# Designing a minibinder against an Arthrobacter NUDIX hydrolase

A tryptophan on the C-terminal helix of this Arthrobacter NUDIX hydrolase marks one end of the binding site, which spans that helix, a neighbouring strand and nearby loops. The starting binder was an 81-residue helical miniprotein. All structures and binding effects here are a prediction model's informed guesses, not measurements.

Target: MADQHAKGAMTAFSIPATSSLPAVGKVAIYILNGDLDKYITFTQPDFPEAGRQVPAGTIEDGETPPQAASRELQEETGLNRRISLFHFADSVYDMSRYKPEIQIRSWFLGVAEADDFPTGRWTQIERRADQPDIVAEFSWTEISFQEQLIAGHSDLLPVALHLAHSWSLNS

Starting binder: MKKKINPETQQKRSEESPEVHNFAIALMAELFKEYGYDKELDKYIREIMRIAFTSEESDEEIIEKLRELAEEYIEKAKERQ

In silico complex, binder last:
Amino acid sequence: MADQHAKGAMTAFSIPATSSLPAVGKVAIYILNGDLDKYITFTQPDFPEAGRQVPAGTIEDGETPPQAASRELQEETGLNRRISLFHFADSVYDMSRYKPEIQIRSWFLGVAEADDFPTGRWTQIERRADQPDIVAEFSWTEISFQEQLIAGHSDLLPVALHLAHSWSLNS
Amino acid sequence: MKKKINPETQQKRSEESPEVHNFAIALMAELFKEYGYDKELDKYIREIMRIAFTSEESDEEIIEKLRELAEEYIEKAKERQ
Repeated sequence: MADQHAKGAMTAFSIPATSSLPAVGKVAIYILNGDLDKYITFTQPDFPEAGRQVPAGTIEDGETPPQAASRELQEETGLNRRISLFHFADSVYDMSRYKPEIQIRSWFLGVAEADDFPTGRWTQIERRADQPDIVAEFSWTEISFQEQLIAGHSDLLPVALHLAHSWSLNS
Repeated sequence: MKKKINPETQQKRSEESPEVHNFAIALMAELFKEYGYDKELDKYIREIMRIAFTSEESDEEIIEKLRELAEEYIEKAKERQ
């Protein structure tokens, strides 16, 4: 029993050996609040089919995963100061339902201090020269394991929560 | 004497024994996916993390212990269904 679960878990977090789809490096970021009962997510009101997501983005040429995570967090949420981000996991996600790629995801965990972000909801607007603005509505979302975010964005949330709790008990 | 679980000890394990680190993370993720979140079973998760990130045993001994803990988790989870 344990061998089957361990074997399956290791396979789910590695690149499929037979895939012909291009592999794309991504970062994904969980920011938990100090009480460890909420995390930052966003939606796009003009494109509800995009679903609820966590801050995430492509690792650019010449970036390390930590550099990409810090950049994406700042760009997407509007954060104007550093939060310590810990690279706690890697995973492989088959994105083929949405586009022809395999994502190699580097997962980061941070715990926000009281003044890092607004306490409720806030909006980030990306202006584009010849296209409509992109509106992202960010919020502190209750941590729930019965609800799933789009494209596996909540897959490692229970692990992240346990890590954060362990860190707080040992400090 | 137990070492503390914190970002530094986890990072050290990730660098020195990436197979152990990655196995533990994947194992916990699969347990949560398969059986959900159950507070009464948290003691098994805490022990998995402690062994995976702080034990000074060999990688093989650590992985074997993690498998045993996962089997106990699974048995208890099935009894609670």

## 1. P7R, Q10M and M49Q

Here is the takeaway for P7R, Q10M and M49Q: predicted binding improved. In binder helix 1, R7 kept proline's contacts with target F86 and W167 and added a hydrogen bond to S84. Binder M10 extended glutamine's reach from target F86 and L163 to W167, plausibly suiting this nonpolar patch. In helix 3, Q49 traded contact with target H162 for a hydrogen bond to S166. No substitution could be credited alone, and all three entered the running best.

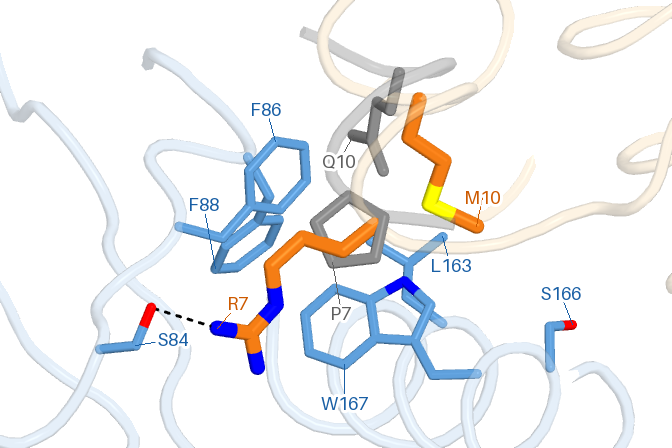
Q10M and P7R near target S84, F86, L163 and W167, with old side chains gray, new ones orange and target residues blue. The close-ups each come from a single predicted structure, whose polar contacts are dashed; some don't hold up in repeat predictions, and the text doesn't count them.

## 2. I5L

With I5L introduced, predicted affinity rose. Both residues, in the binder's N-terminal loop, touched target S166 and hydrogen-bonded to N170 through their backbone, so local contacts did not explain the gain. Elsewhere, binder H21 gained contact with target F86. L5 was carried forward.

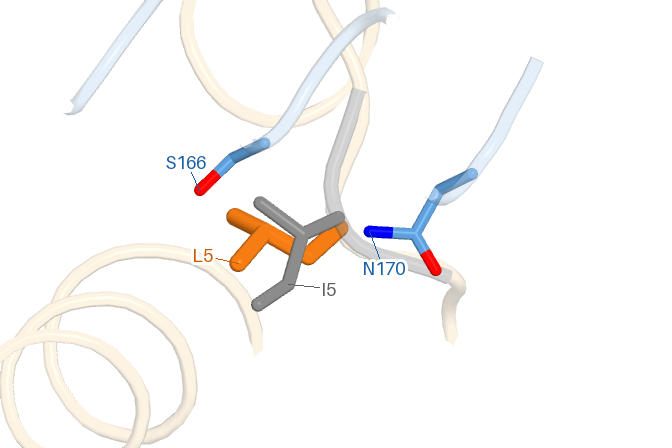
I5L beside target S166 and N170.

## 3. L5F and Q11E

Once L5F and Q11E were introduced, the modelled interaction weakened sharply. Binder F5 kept leucine's contacts and added target L163 and W167, while E11, like glutamine, touched F86. However, binder H21 lost target F86, and binder I25 lost L163. The ring may have unsettled the wider interface, or the new charge may have suited its aromatic neighbour poorly.

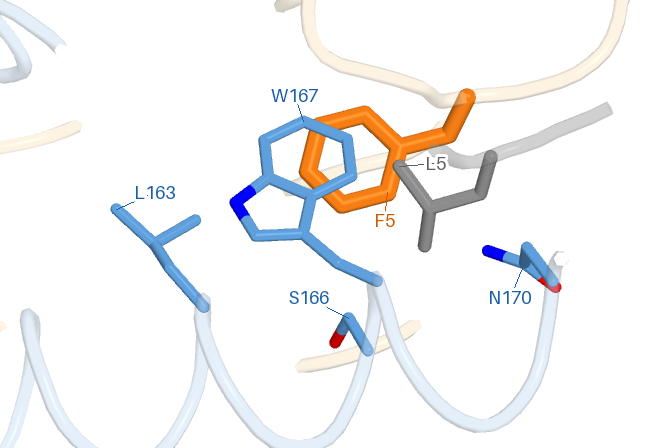
L5F near target L163, S166, W167 and N170.

## 4. R67M

Given R67M, the model expected greatly diminished binding. In binder helix 4, R67 had formed a salt bridge with target D3, whereas uncharged methionine only grazed A2 and D3. Losing the charge pair was the likeliest cause, although binder H21 and F53 also lost contacts.

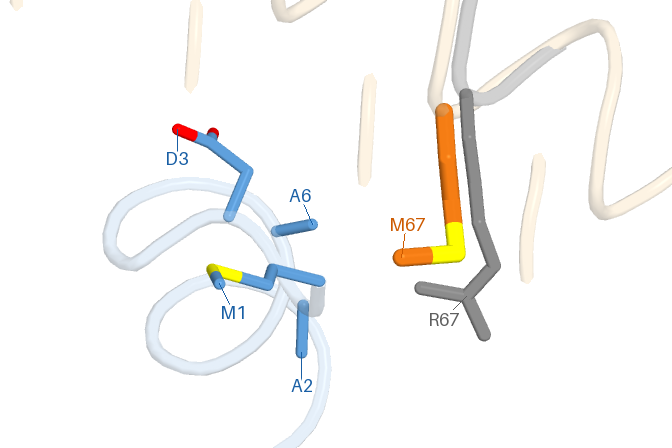
R67M near target A2 and D3.

## 5. R7K, A26S and F32L

Predicted binding by the R7K, A26S and F32L variant trailed far behind the running best. Lysine kept contact with target W167 but lost arginine's hydrogen bonds to S84 and the L85 backbone, perhaps for want of the branched guanidinium group. In helix 2, S26 left target A9, M10 and F13, and L32 left P158, V159 and H162. The binder also moved, obscuring each substitution's share.

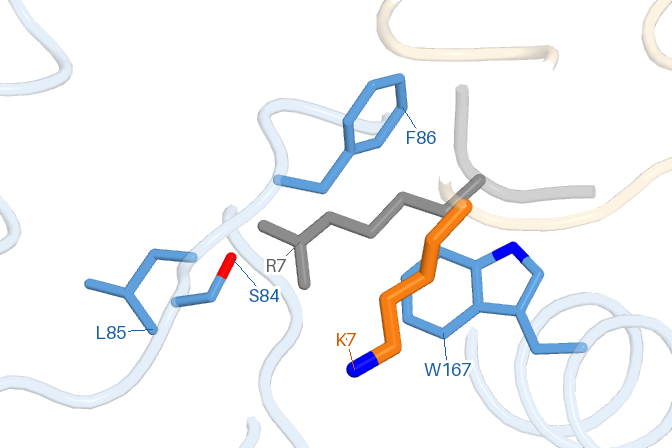
R7K near target S84, L85, F86 and W167.

## 6. A26L, D42P and E71Q

The takeaway for A26L, D42P and E71Q was that predicted binding held about steady. The binder repositioned, with L26 meeting target L156 instead of A9, M10 and F13. P42 lost aspartate's faint contact with target H162, and Q71 lost glutamate's hydrogen bond to the A2 backbone. New contacts, including binder N22 with target D90, may have compensated. None of the three was kept.

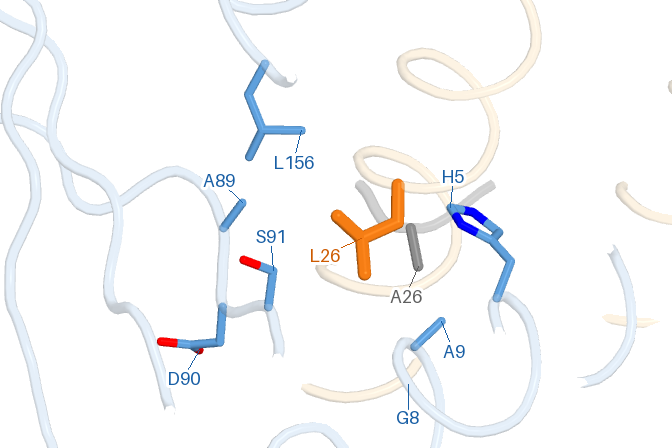
A26L near target A9, D90 and L156.

## 7. F32L

With F32L introduced alone, predicted affinity scarcely changed. Leucine covered target P158, V159 and H162 as phenylalanine had, suggesting that nonpolar bulk sufficed without a ring. This substitution alone therefore did not account for trial 5. The running best retained F32.

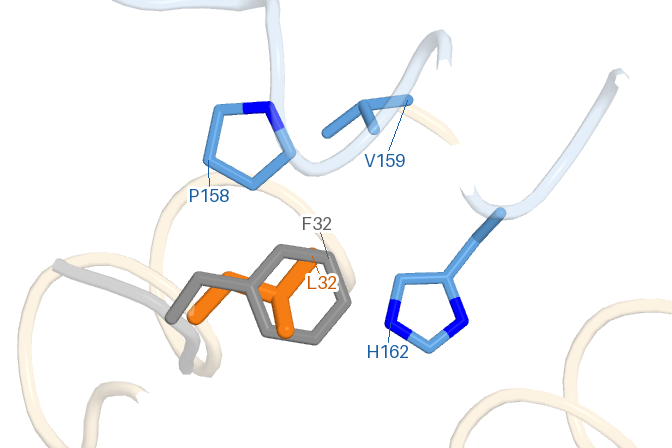
F32L against target P158, V159 and H162.

## 8. M10E and F23D

Once M10E and F23D were introduced, the modelled interaction became much weaker. Binder E10 kept target F86 but lost L163 and W167, while D23 gave up phenylalanine's contacts with target A6 and M10. The binder shifted, plausibly because carboxylates are costly to bury against nonpolar surfaces.

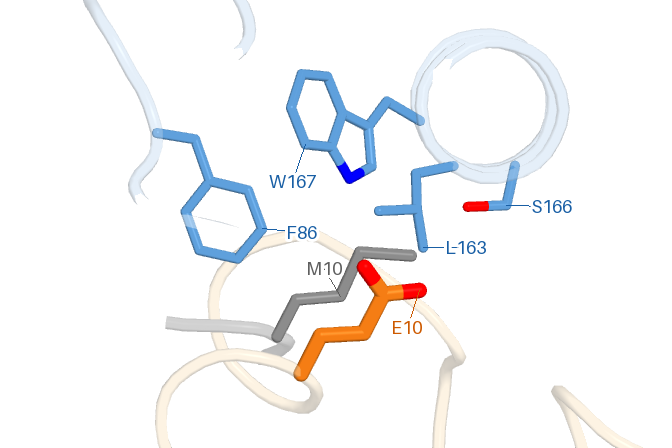
M10E near target F86, L163 and W167.

## 9. L5I, N6S and H21N

Given L5I, N6S and H21N, the model expected far poorer binding. Binder I5 made a backbone hydrogen bond with target S166 in place of N170, and S6, like asparagine, only brushed W167. Binder H21 had lain against target F86 and F88 and hydrogen-bonded to the F88 backbone, but N21 hardly reached F88. Both reversing trial 2 and removing the ring may have contributed.

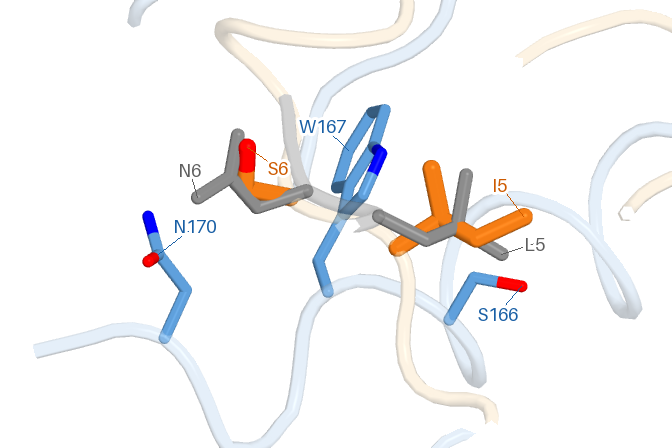
L5I and N6S near target S166, W167 and N170.

## 10. M10W, F32W and R67W

Predicted binding by the M10W, F32W and R67W variant fell far short of the running best. Binder W10 added target V159 and a hydrogen bond to the F88 backbone, and W32 added F145. However, W67 lost the salt bridge to target D3, the binder moved, and its L5 and R7 lost hydrogen bonds. The extra bulk apparently could not offset these losses.

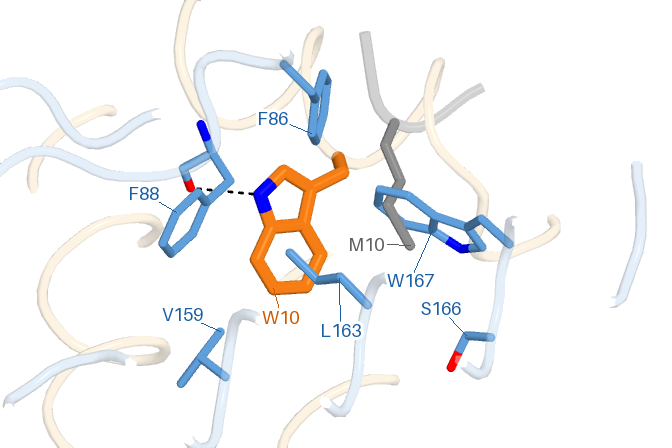
M10W near target F86, F88, V159, L163 and W167.

## 11. L27V and Y37W

The takeaway for L27V and Y37W was that predicted binding deteriorated markedly. In helix 2, the shorter V27 no longer reached target A6. In the following loop, W37 kept tyrosine's contact with target F145 but lost H162. Either change could have loosened the fit.

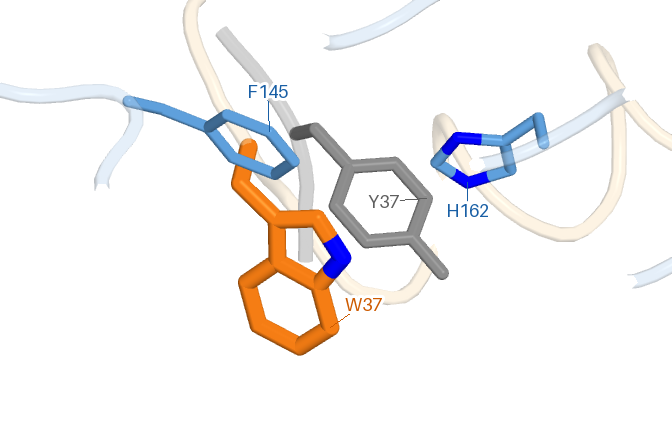
Y37W near target F145 and H162.

## 12. S14K and A26S

With S14K and A26S introduced, predicted affinity rose. In helix 1, S14 had only skimmed target F86, whereas the longer lysine lay against H87. S26 kept target F13 but lost A9 and M10, and binder K33 picked up that methionine. Lysine's reach may have helped, though it was not tested alone. Both substitutions joined the running best, so A26S was evidently tolerable here despite trial 5.

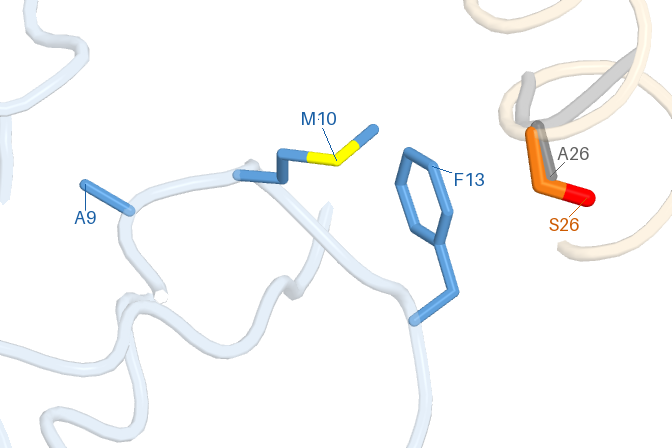
A26S near target A9, M10 and F13.

## 13. L5A and K14R

Once L5A and K14R were introduced, the modelled interaction weakened greatly. Binder R14 added hydrogen bonds to target H87, but A5 lost leucine's hold on S166 and N170. The binder shifted, and its R7 lost contacts with target S84. Alanine may have been too small to secure the loop.

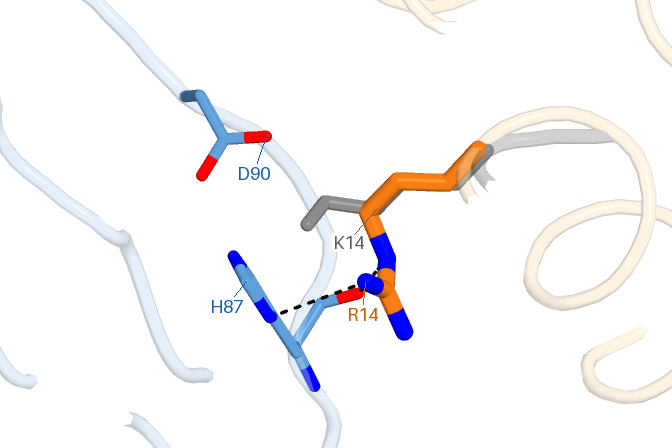
K14R near target H87 and D90, with the old binder overlaid on the new pose.

## 14. K33P

Given K33P, the model expected diminished binding. Binder K33 had rested against target M10, while proline only grazed target K7. Lacking a backbone NH, proline may also have distorted helix 2, consistent with binder S26 losing target F13.

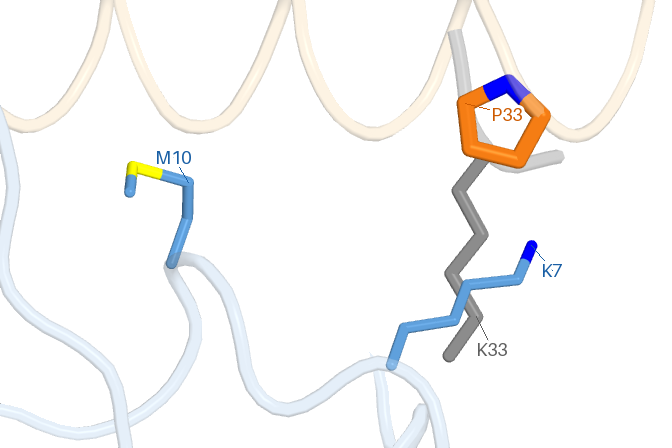
K33P near target K7 and M10.

## 15. R7E, M10I and K14F

Predicted binding by the R7E, M10I and K14F variant lagged far behind the running best. Binder E7 touched target F86 and W167 but lost arginine's hydrogen bonds to S84, and I10 lost L163. F14 spread from target H87 across F88, A89 and D90 as the binder moved. That broader contact apparently did not make up for the losses.

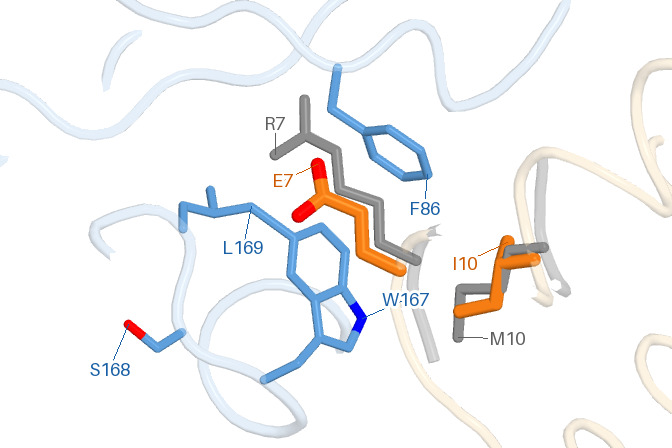
R7E and M10I near target F86 and W167, with the old binder overlaid on the new pose.

## 16. I25E

The takeaway for I25E was that predicted binding deteriorated severely. In helix 2, I25 had sat against target V159. With glutamate, the model could not place the binder reliably, so the new contacts were unknown. A charge was probably unwelcome on this hydrophobic surface.

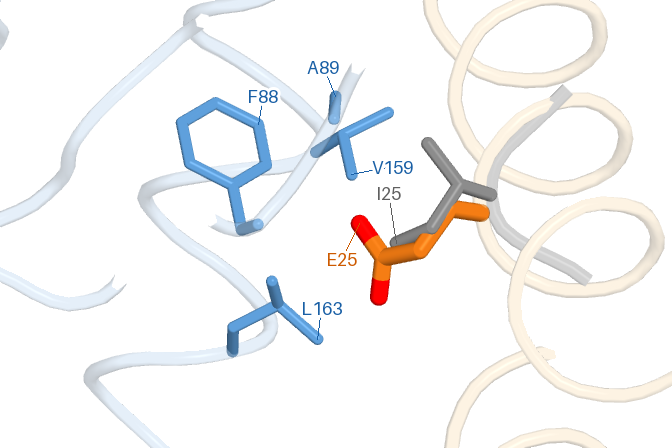
I25E near target F88, V159 and L163, with the variant overlaid on the earlier design's pose.

## What this target wants from a binder

The best design came from trial 12 and carried I5L, P7R, Q10M, S14K, A26S and M49Q. Its predicted binding was far better than that of the starting design, and its interface was modelled confidently.

Final binder: MKKKLNRETMQKRKEESPEVHNFAISLMAELFKEYGYDKELDKYIREIQRIAFTSEESDEEIIEKLRELAEEYIEKAKERQ

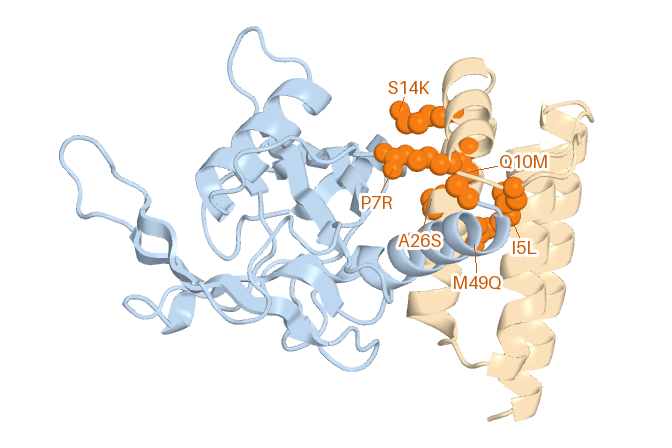
The final complex, with the target pale blue, the binder pale orange and side chains that differ from the start as orange spheres.

The predictions favored nonpolar side chains along the target's hydrophobic face: binder M10 against F86, L163 and W167, I25 and M28 against V159, F53 against L163, and phenylalanine or leucine at 32 against P158, V159 and H162. Leucine was preferred at binder position 5, beside target S166 and N170.

Around this core, the favored design had side chains able to hydrogen-bond or reach across the surface: binder R7 at target S84, K14 at H87, H21 at F86 and F88, Y37 at H162, and Q49 at H162 and S166. Many were changed only in combination, so their individual value remained uncertain. Arginine was also favored at binder position 67, although its salt bridge to target D3 was not evident in the final model.

The predictions argued against acidic residues facing the hydrophobic patch, proline at binder position 33, and larger side chains that gained local contacts while established ones were lost elsewhere.